Scientist: The target is a helix-turn-helix transcriptional regulator.

Target sequence: MATRSIEIGPAGIQAARNIERLRLLRGLSQRGLAERCTALGRPMTNIALSRTERARRRCDVDDLVAIASALGVSPISLLTTWAAPRG

Starting minibinder: MSIMELIEEFFDELEEEGLPEEFFELGEEFFSKLDSGDSSYSVESYAERFRRRSRRAVRIFRRYARRFRRFFSS

The two are predicted to dock like this:
Amino acid sequence: MATRSIEIGPAGIQAARNIERLRLLRGLSQRGLAERCTALGRPMTNIALSRTERARRRCDVDDLVAIASALGVSPISLLTTWAAPRG
Amino acid sequence: MSIMELIEEFFDELEEEGLPEEFFELGEEFFSKLDSGDSSYSVESYAERFRRRSRRAVRIFRRYARRFRRFFSS
Repeated sequence: MATRSIEIGPAGIQAARNIERLRLLRGLSQRGLAERCTALGRPMTNIALSRTERARRRCDVDDLVAIASALGVSPISLLTTWAAPRG
Repeated sequence: MSIMELIEEFFDELEEEGLPEEFFELGEEFFSKLDSGDSSYSVESYAERFRRRSRRAVRIFRRYARRFRRFFSS
């Protein structure tokens, strides 16, 4: 089996799901979130975010940090499963 | 075929050609402006930005821009 590029793995897929979930919880459109990222200094478009949320675009470390900031969470929150805190 | 499927075909072709990330960013910018109905964009100005960096990239861009235009033609 030939591989032309490294596939997006489980962490990237989890980040995609977390970004979408948190964006929706904040009532933000993909364009709204992209505007926040851009205002923070990381240029982003709604097309790039749509592709990110669909795991068609890699989310590099700088994207991850900007998106986390725009969503008001730590970058680690985007990389983990949304499990309830152990209490 | 939805417009997002056509857009993904464009990006798939860039990936198959091994083109660097900057062309993906240019495409995302172009399609975002097209999606928003922003009349300040120009197919020719984006074609020039692709061309200045890669002839392979501009050939792909023009092919998809033509298909895109036909998608919106009546």

All structures and changes in binding discussed here are computed predictions, not measurements.

The first mutant is E8D+K33R. Binder Glu8 packs against and forms salt bridges with target Arg51, Arg54 and Arg56, while Lys33 has no steady contact. What happens?

Colleague: It outperforms the start in silico and becomes the working design. Asp8 keeps the salt bridges but packs only against Arg56, and Arg33 stays unengaged. Binder Glu28 shifts from target Ile47 and Arg51 toward Arg57. The shorter acid may fit the arginine cluster better, though either mutation could be responsible.

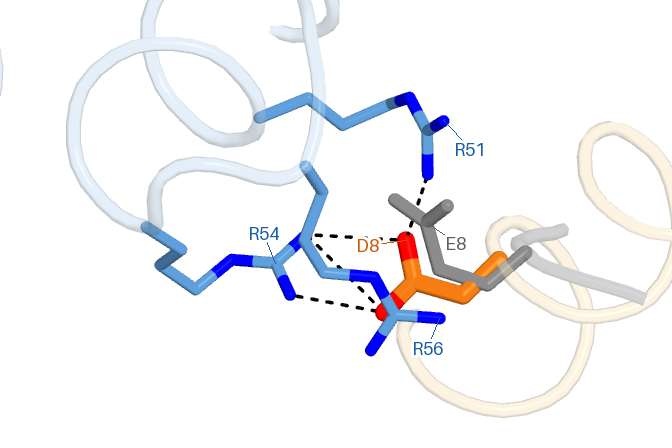
E8D beside target Arg51, Arg54 and Arg56, with the old side chain gray, the new one orange and target residues blue. Here and below, any dashes link polar atoms that lie close in one sampled model; a bond that most other predictions lack is treated as absent in the text.

Scientist: What about F11Y+D12S+E16M? In the binder's first helix, Phe11 rests on target Arg51, Asp12 pairs with target Arg56, and Glu16 has no regular partner.

Colleague: It underperforms badly in silico, with no reliable binding pose. Removing an acid near Arg56 and adding a hydroxyl near Arg51 are both plausible causes.

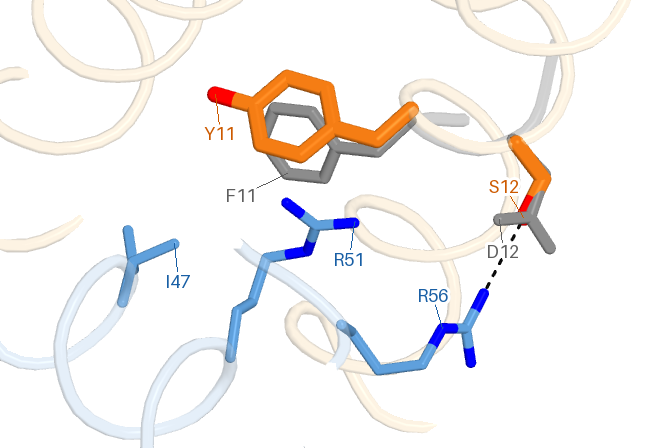
F11Y and D12S with target Ile47, Arg51 and Arg56.

Scientist: And F11L+D12P, changing those same contacts with target Arg51 and Arg56?

Colleague: That is predicted to be very harmful, and the binder cannot be placed with confidence. Leucine lacks a flat ring to lay against arginine, while proline removes the charge and may distort the helix.

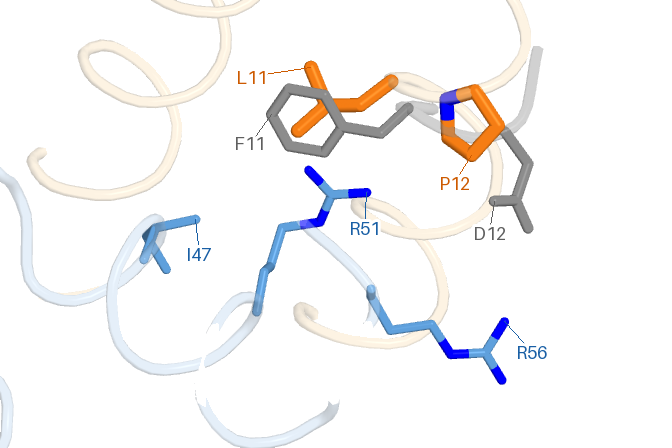
F11L and D12P with target Ile47, Arg51 and Arg56.

Scientist: Next is E15F+E28Q. Binder Glu15 hydrogen-bonds to target Ser5. Glu28, in the second helix, lies against target Ala48 and Arg57 and forms a salt bridge with the latter.

Colleague: It comes out behind in the prediction, and its pose is uncertain. Glutamine keeps glutamate's size without its charge, so the Arg57 pairing may matter, but Phe15 could also be the cause.

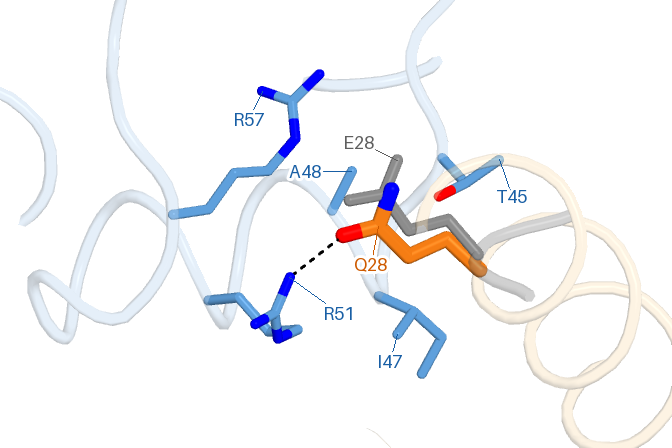
E28Q with target Ile47, Ala48 and Arg57.

Scientist: How does F11L+E15N+D35K fare? Besides Phe11 on target Arg51 and Glu15 on target Ser5, it changes binder Asp35, which pairs with target Arg31 and hydrogen-bonds to target Asn46.

Colleague: It is expected to hurt greatly, and no convincing complex emerges. Lys35 would bring a positive charge toward Arg31, which probably compounds the loss of the Phe11 ring.

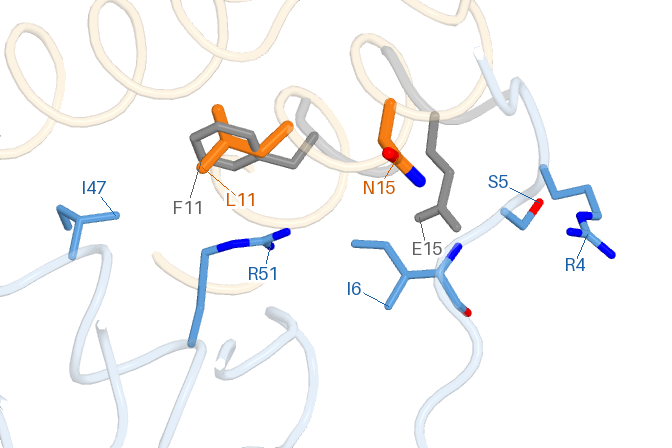
E15N and F11L with target Ser5, Ile47 and Arg51.

Scientist: Consider I3K+M4Y+D8E. Binder Ile3 has no lasting contact, Met4 grazes target Ile47, Ser50 and Arg54, and Asp8 holds the arginine cluster.

Colleague: This one underperforms in silico. Lys3 finds no partner, and Tyr4 only grazes the same residues. Glu8 restores its original packing, and binder Glu28 returns to target Ile47 and Arg51. That fits a preference for aspartate at position 8, without isolating it.

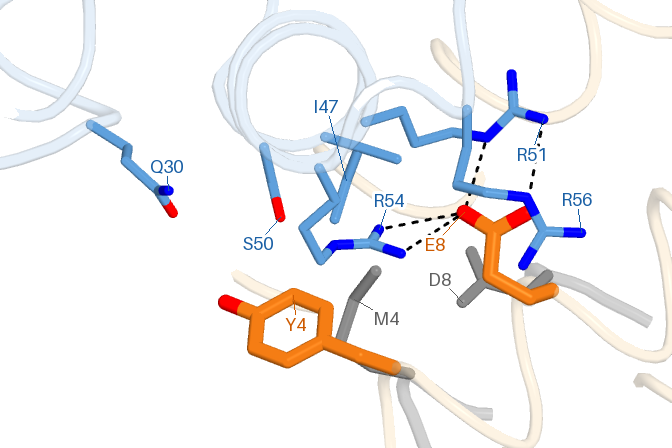
D8E and M4Y with target Ile47, Arg51, Arg54 and Arg56.

Scientist: What of D8Y+E17I+D35N? Binder Asp8 pairs with the target's arginine cluster, Asp35 with target Arg31, and Glu17 with nothing consistently.

Colleague: It falls far behind in the prediction, without a trustworthy pose. Neutralizing acids in both contacting helices probably removes much of the attraction to this positive surface.

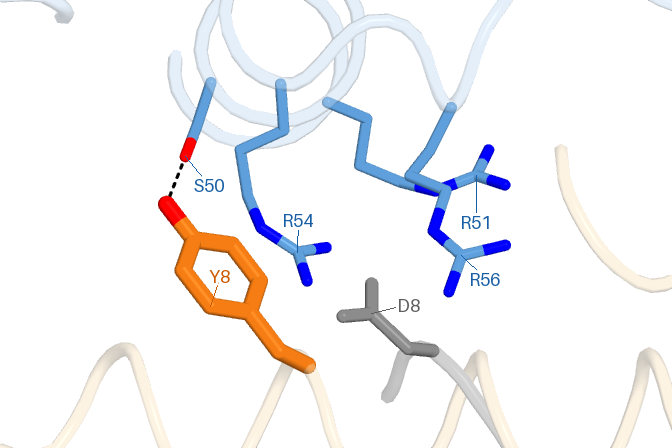
D8Y with target Arg51, Arg54 and Arg56.

Scientist: Then I7V+F11Q+S36T. Binder Ile7 packs against target Ile47, Phe11 against target Arg51, and Ser36 just brushes target Arg31.

Colleague: The combination is predicted to be very harmful, leaving the pose unresolved. A shorter Val7 and a polar Gln11 would plausibly thin the nonpolar patch covering Ile47 and Arg51.

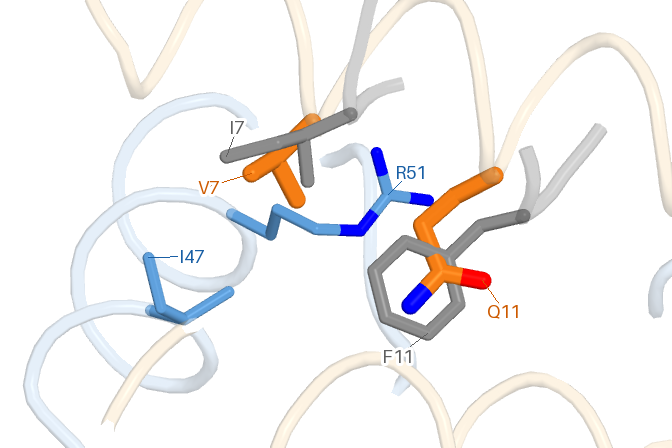
F11Q and I7V with target Ile47 and Arg51.

Scientist: And F11W+E16F+E28D? Binder Phe11 sits on target Arg51, Glu16 is unengaged, and Glu28 reaches target Ala48 and Arg57.

Colleague: It underperforms by a wide margin in silico, with no dependable pose. Ring and charge are retained at positions 11 and 28, so size may matter: tryptophan could crowd the site, and aspartate could fall short of Arg57. An effect of Phe16 cannot be excluded.

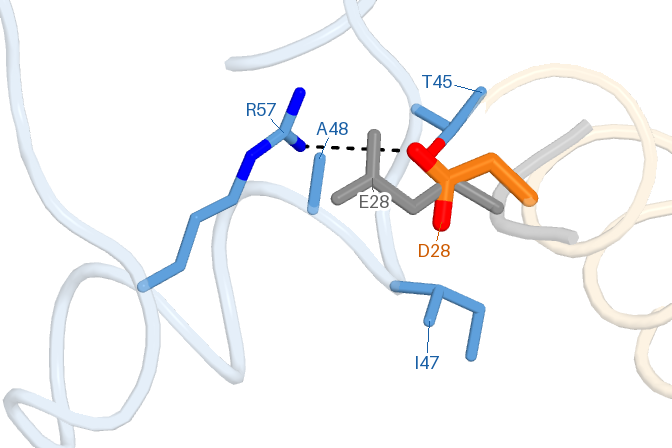
E28D with target Ile47, Ala48 and Arg57.

Scientist: What does I7F+E28W do? Binder Ile7 contacts target Ile47, and Glu28 has its salt bridge to target Arg57.

Colleague: It is expected to hurt severely, and the docking becomes uncertain. Tryptophan cannot form that salt bridge, and both large rings may be hard to accommodate against the target's helix.

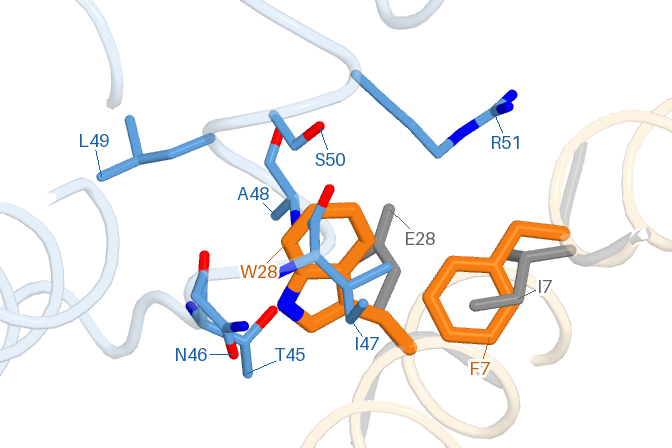
E28W and I7F with target Ile47, Ala48 and Arg51.

Scientist: Now E25R+F71R. Neither binder Glu25, in the second helix, nor Phe71, in the fourth, touches the target steadily.

Colleague: It comes out ahead in the prediction and is the new working design. Arg71 makes no steady contact, and Arg25 sits near target Arg42 and Arg57, where like charges should repel. The contacts do not explain the gain.

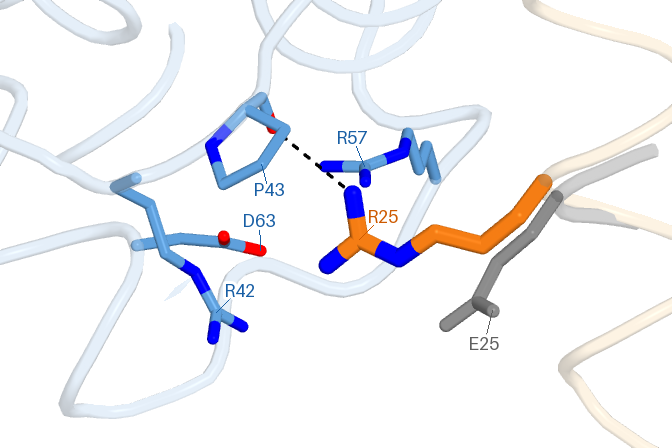
E25R with target Arg42, Arg57 and Asp63.

Scientist: What about E15F+S36A+S45E? Binder Glu15 hydrogen-bonds to target Ser5, Ser36 skims target Arg31, and Ser45, in the third helix, has no steady contact.

Colleague: This is predicted to be helpful, and the working design takes all three. Phe15 packs against target Ser5 and Ile6, while Ala36 still skims Arg31 and Glu45 stays unengaged. Nonpolar packing on the target's N-terminal loop is the likeliest benefit. It also suggests that E28Q was the liability in E15F+E28Q.

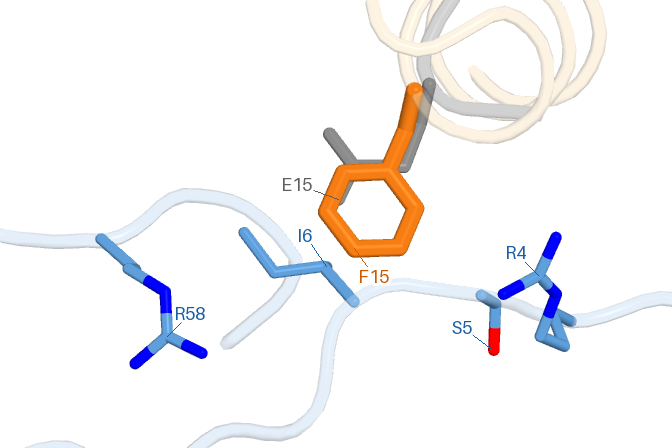
E15F with target Arg4, Ser5 and Ile6.

Scientist: Next, E29Q+D35N+A36G. Binder Glu29 lightly touches target Thr45, Asp35 engages target Arg31 and Asn46, and Ala36 grazes Arg31.

Colleague: It underperforms the working design in silico. Asn35 loses both the salt bridge and the hydrogen bond, while Gln29 and Gly36 remain marginal contacts. Binder Met4 gains packing on target Ile47, but Glu28 loses its packing on target Arg57. The missing charge at position 35 probably matters, and glycine may loosen the helix.

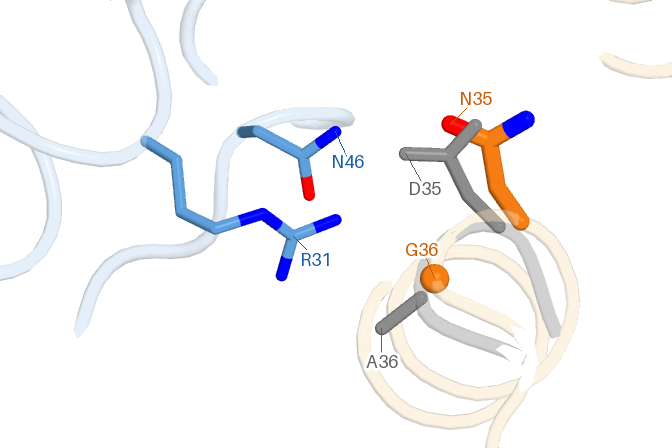
D35N and A36G with target Arg31 and Asn46.

Scientist: And E28S+E29S? Binder Glu28 holds target Ala48 and Arg57, whereas Glu29 only brushes target Thr45.

Colleague: It lands far behind in the prediction, with no credible pose. Serine offers neither the reach nor the charge for Arg57, so position 28 is the stronger suspect.

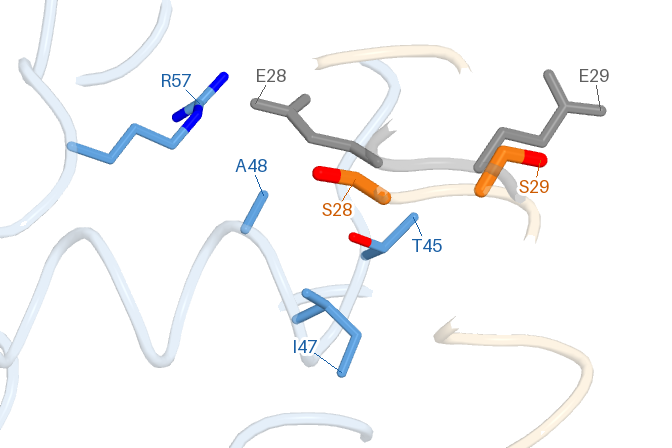
E28S and E29S with target Thr45, Ala48 and Arg57.

Scientist: How about R25G+E29T? Binder Arg25 is close to the like charges of target Arg42 and Arg57, and Glu29 grazes target Thr45.

Colleague: It is expected to hurt. Gly25 has no steady contact, and Thr29 still grazes Thr45. Any relief from repulsion may be outweighed because glycine and threonine both suit helices less well than the residues they replace.

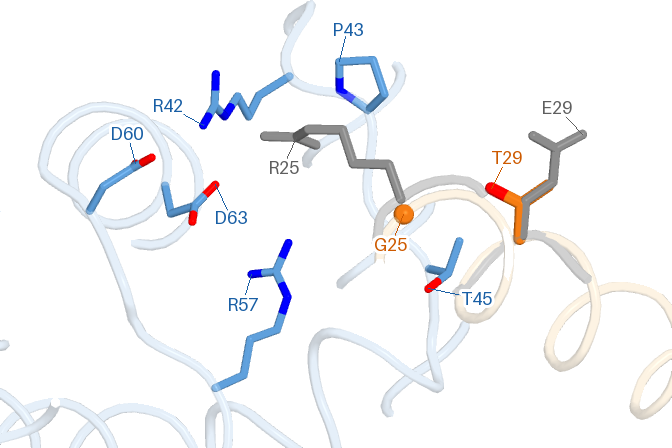
R25G and E29T with target Arg42, Thr45 and Arg57.

Scientist: Take F11W+D12N+E29D. Binder Phe11 lies on target Arg51, Asp12 now packs against target Ser5 as well as pairing with Arg56, and Glu29 skims target Thr45.

Colleague: It is predicted to be very harmful, and no pose is well supported. Asparagine cannot keep the salt bridge, and tryptophan may again be too bulky.

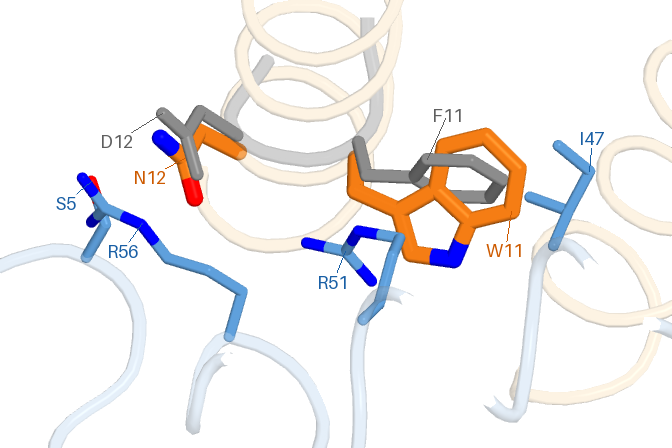
D12N and F11W with target Ser5, Arg51 and Arg56.

Scientist: What happens with D8Q+D35S? Binder Asp8 pairs with target Arg51 and Arg54 and lies against Arg56, while Asp35 holds target Arg31 and Asn46.

Colleague: It underperforms heavily in silico and has no reliable pose. Both replacements can hydrogen-bond, so charge seems to be what is missing. The mutant carrying D35N with Asp8 intact kept its pose, hinting that position 8 is especially sensitive.

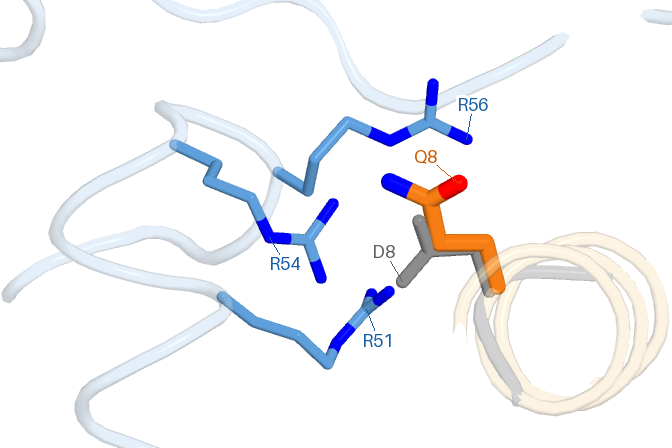
D8Q with target Arg51, Arg54 and Arg56.

Scientist: And E17A+F31L? Binder Glu17 has no steady partner, and Phe31 packs against target Ile47.

Colleague: The pair is expected to help and joins the working design. Leu31 keeps the Ile47 contact, and Ala17 stays unengaged. Leucine may nest better against isoleucine, or alanine may steady the first helix; the contacts do not distinguish these.

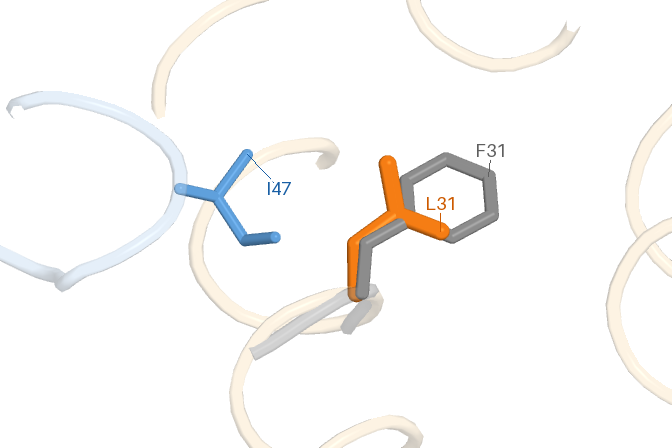
F31L with target Ile47.

Scientist: What about F11S+E16P? Binder Phe11 covers target Arg51, and Glu16 now lies against target Arg4 and hydrogen-bonds to its backbone.

Colleague: It comes out far behind in the prediction, with no settled pose. Serine gives up the ring, while proline cannot make that hydrogen bond and probably disrupts the helix.

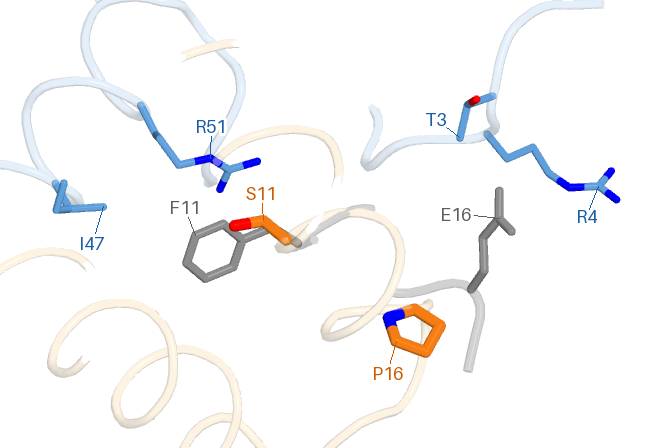
E16P and F11S with target Arg4, Ile47 and Arg51.

Scientist: Which design is best overall?

Colleague: The working design, carrying E8D+E15F+E17A+E25R+F31L+K33R+S36A+S45E+F71R. It far outperforms the start in silico, and its interface is predicted with confidence.

Final sequence: MSIMELIDEFFDELFEAGLPEEFFRLGEEFLSRLDAGDSSYSVEEYAERFRRRSRRAVRIFRRYARRFRRRFSS

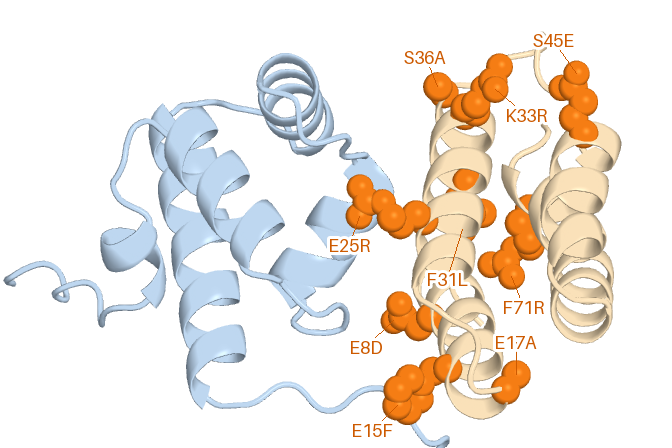
The whole final complex, with the target pale blue, the binder pale orange and side chains that differ from the start as orange spheres.

Scientist: So what does this target want from a binder?

Colleague: The predictions favor acids facing its arginines, presented by the binder's first two helices. Binder Asp8 meets target Arg51, Arg54 and Arg56, and Asp12 also meets Arg56. Binder Glu28 reaches target Arg57, and Asp35 pairs with target Arg31, sharing target Asn46 with binder Ser32.

They also favor moderately sized nonpolar side chains: binder Ile7 and Leu31 on target Ile47, and Phe11 on target Arg51. Every mutant replacing Phe11 falls far behind, though none changes it alone. At the edge, binder Phe15 covers target Ser5 and Ile6, and Glu16 holds the backbone of target Arg4.

The predictions argue against neutralizing or reversing the interface acids, shortening Glu28, adding bulk at positions 7, 11 or 28, and putting proline or glycine into the contacting helices. Because the mutations always come in groups, each of these preferences remains an inference.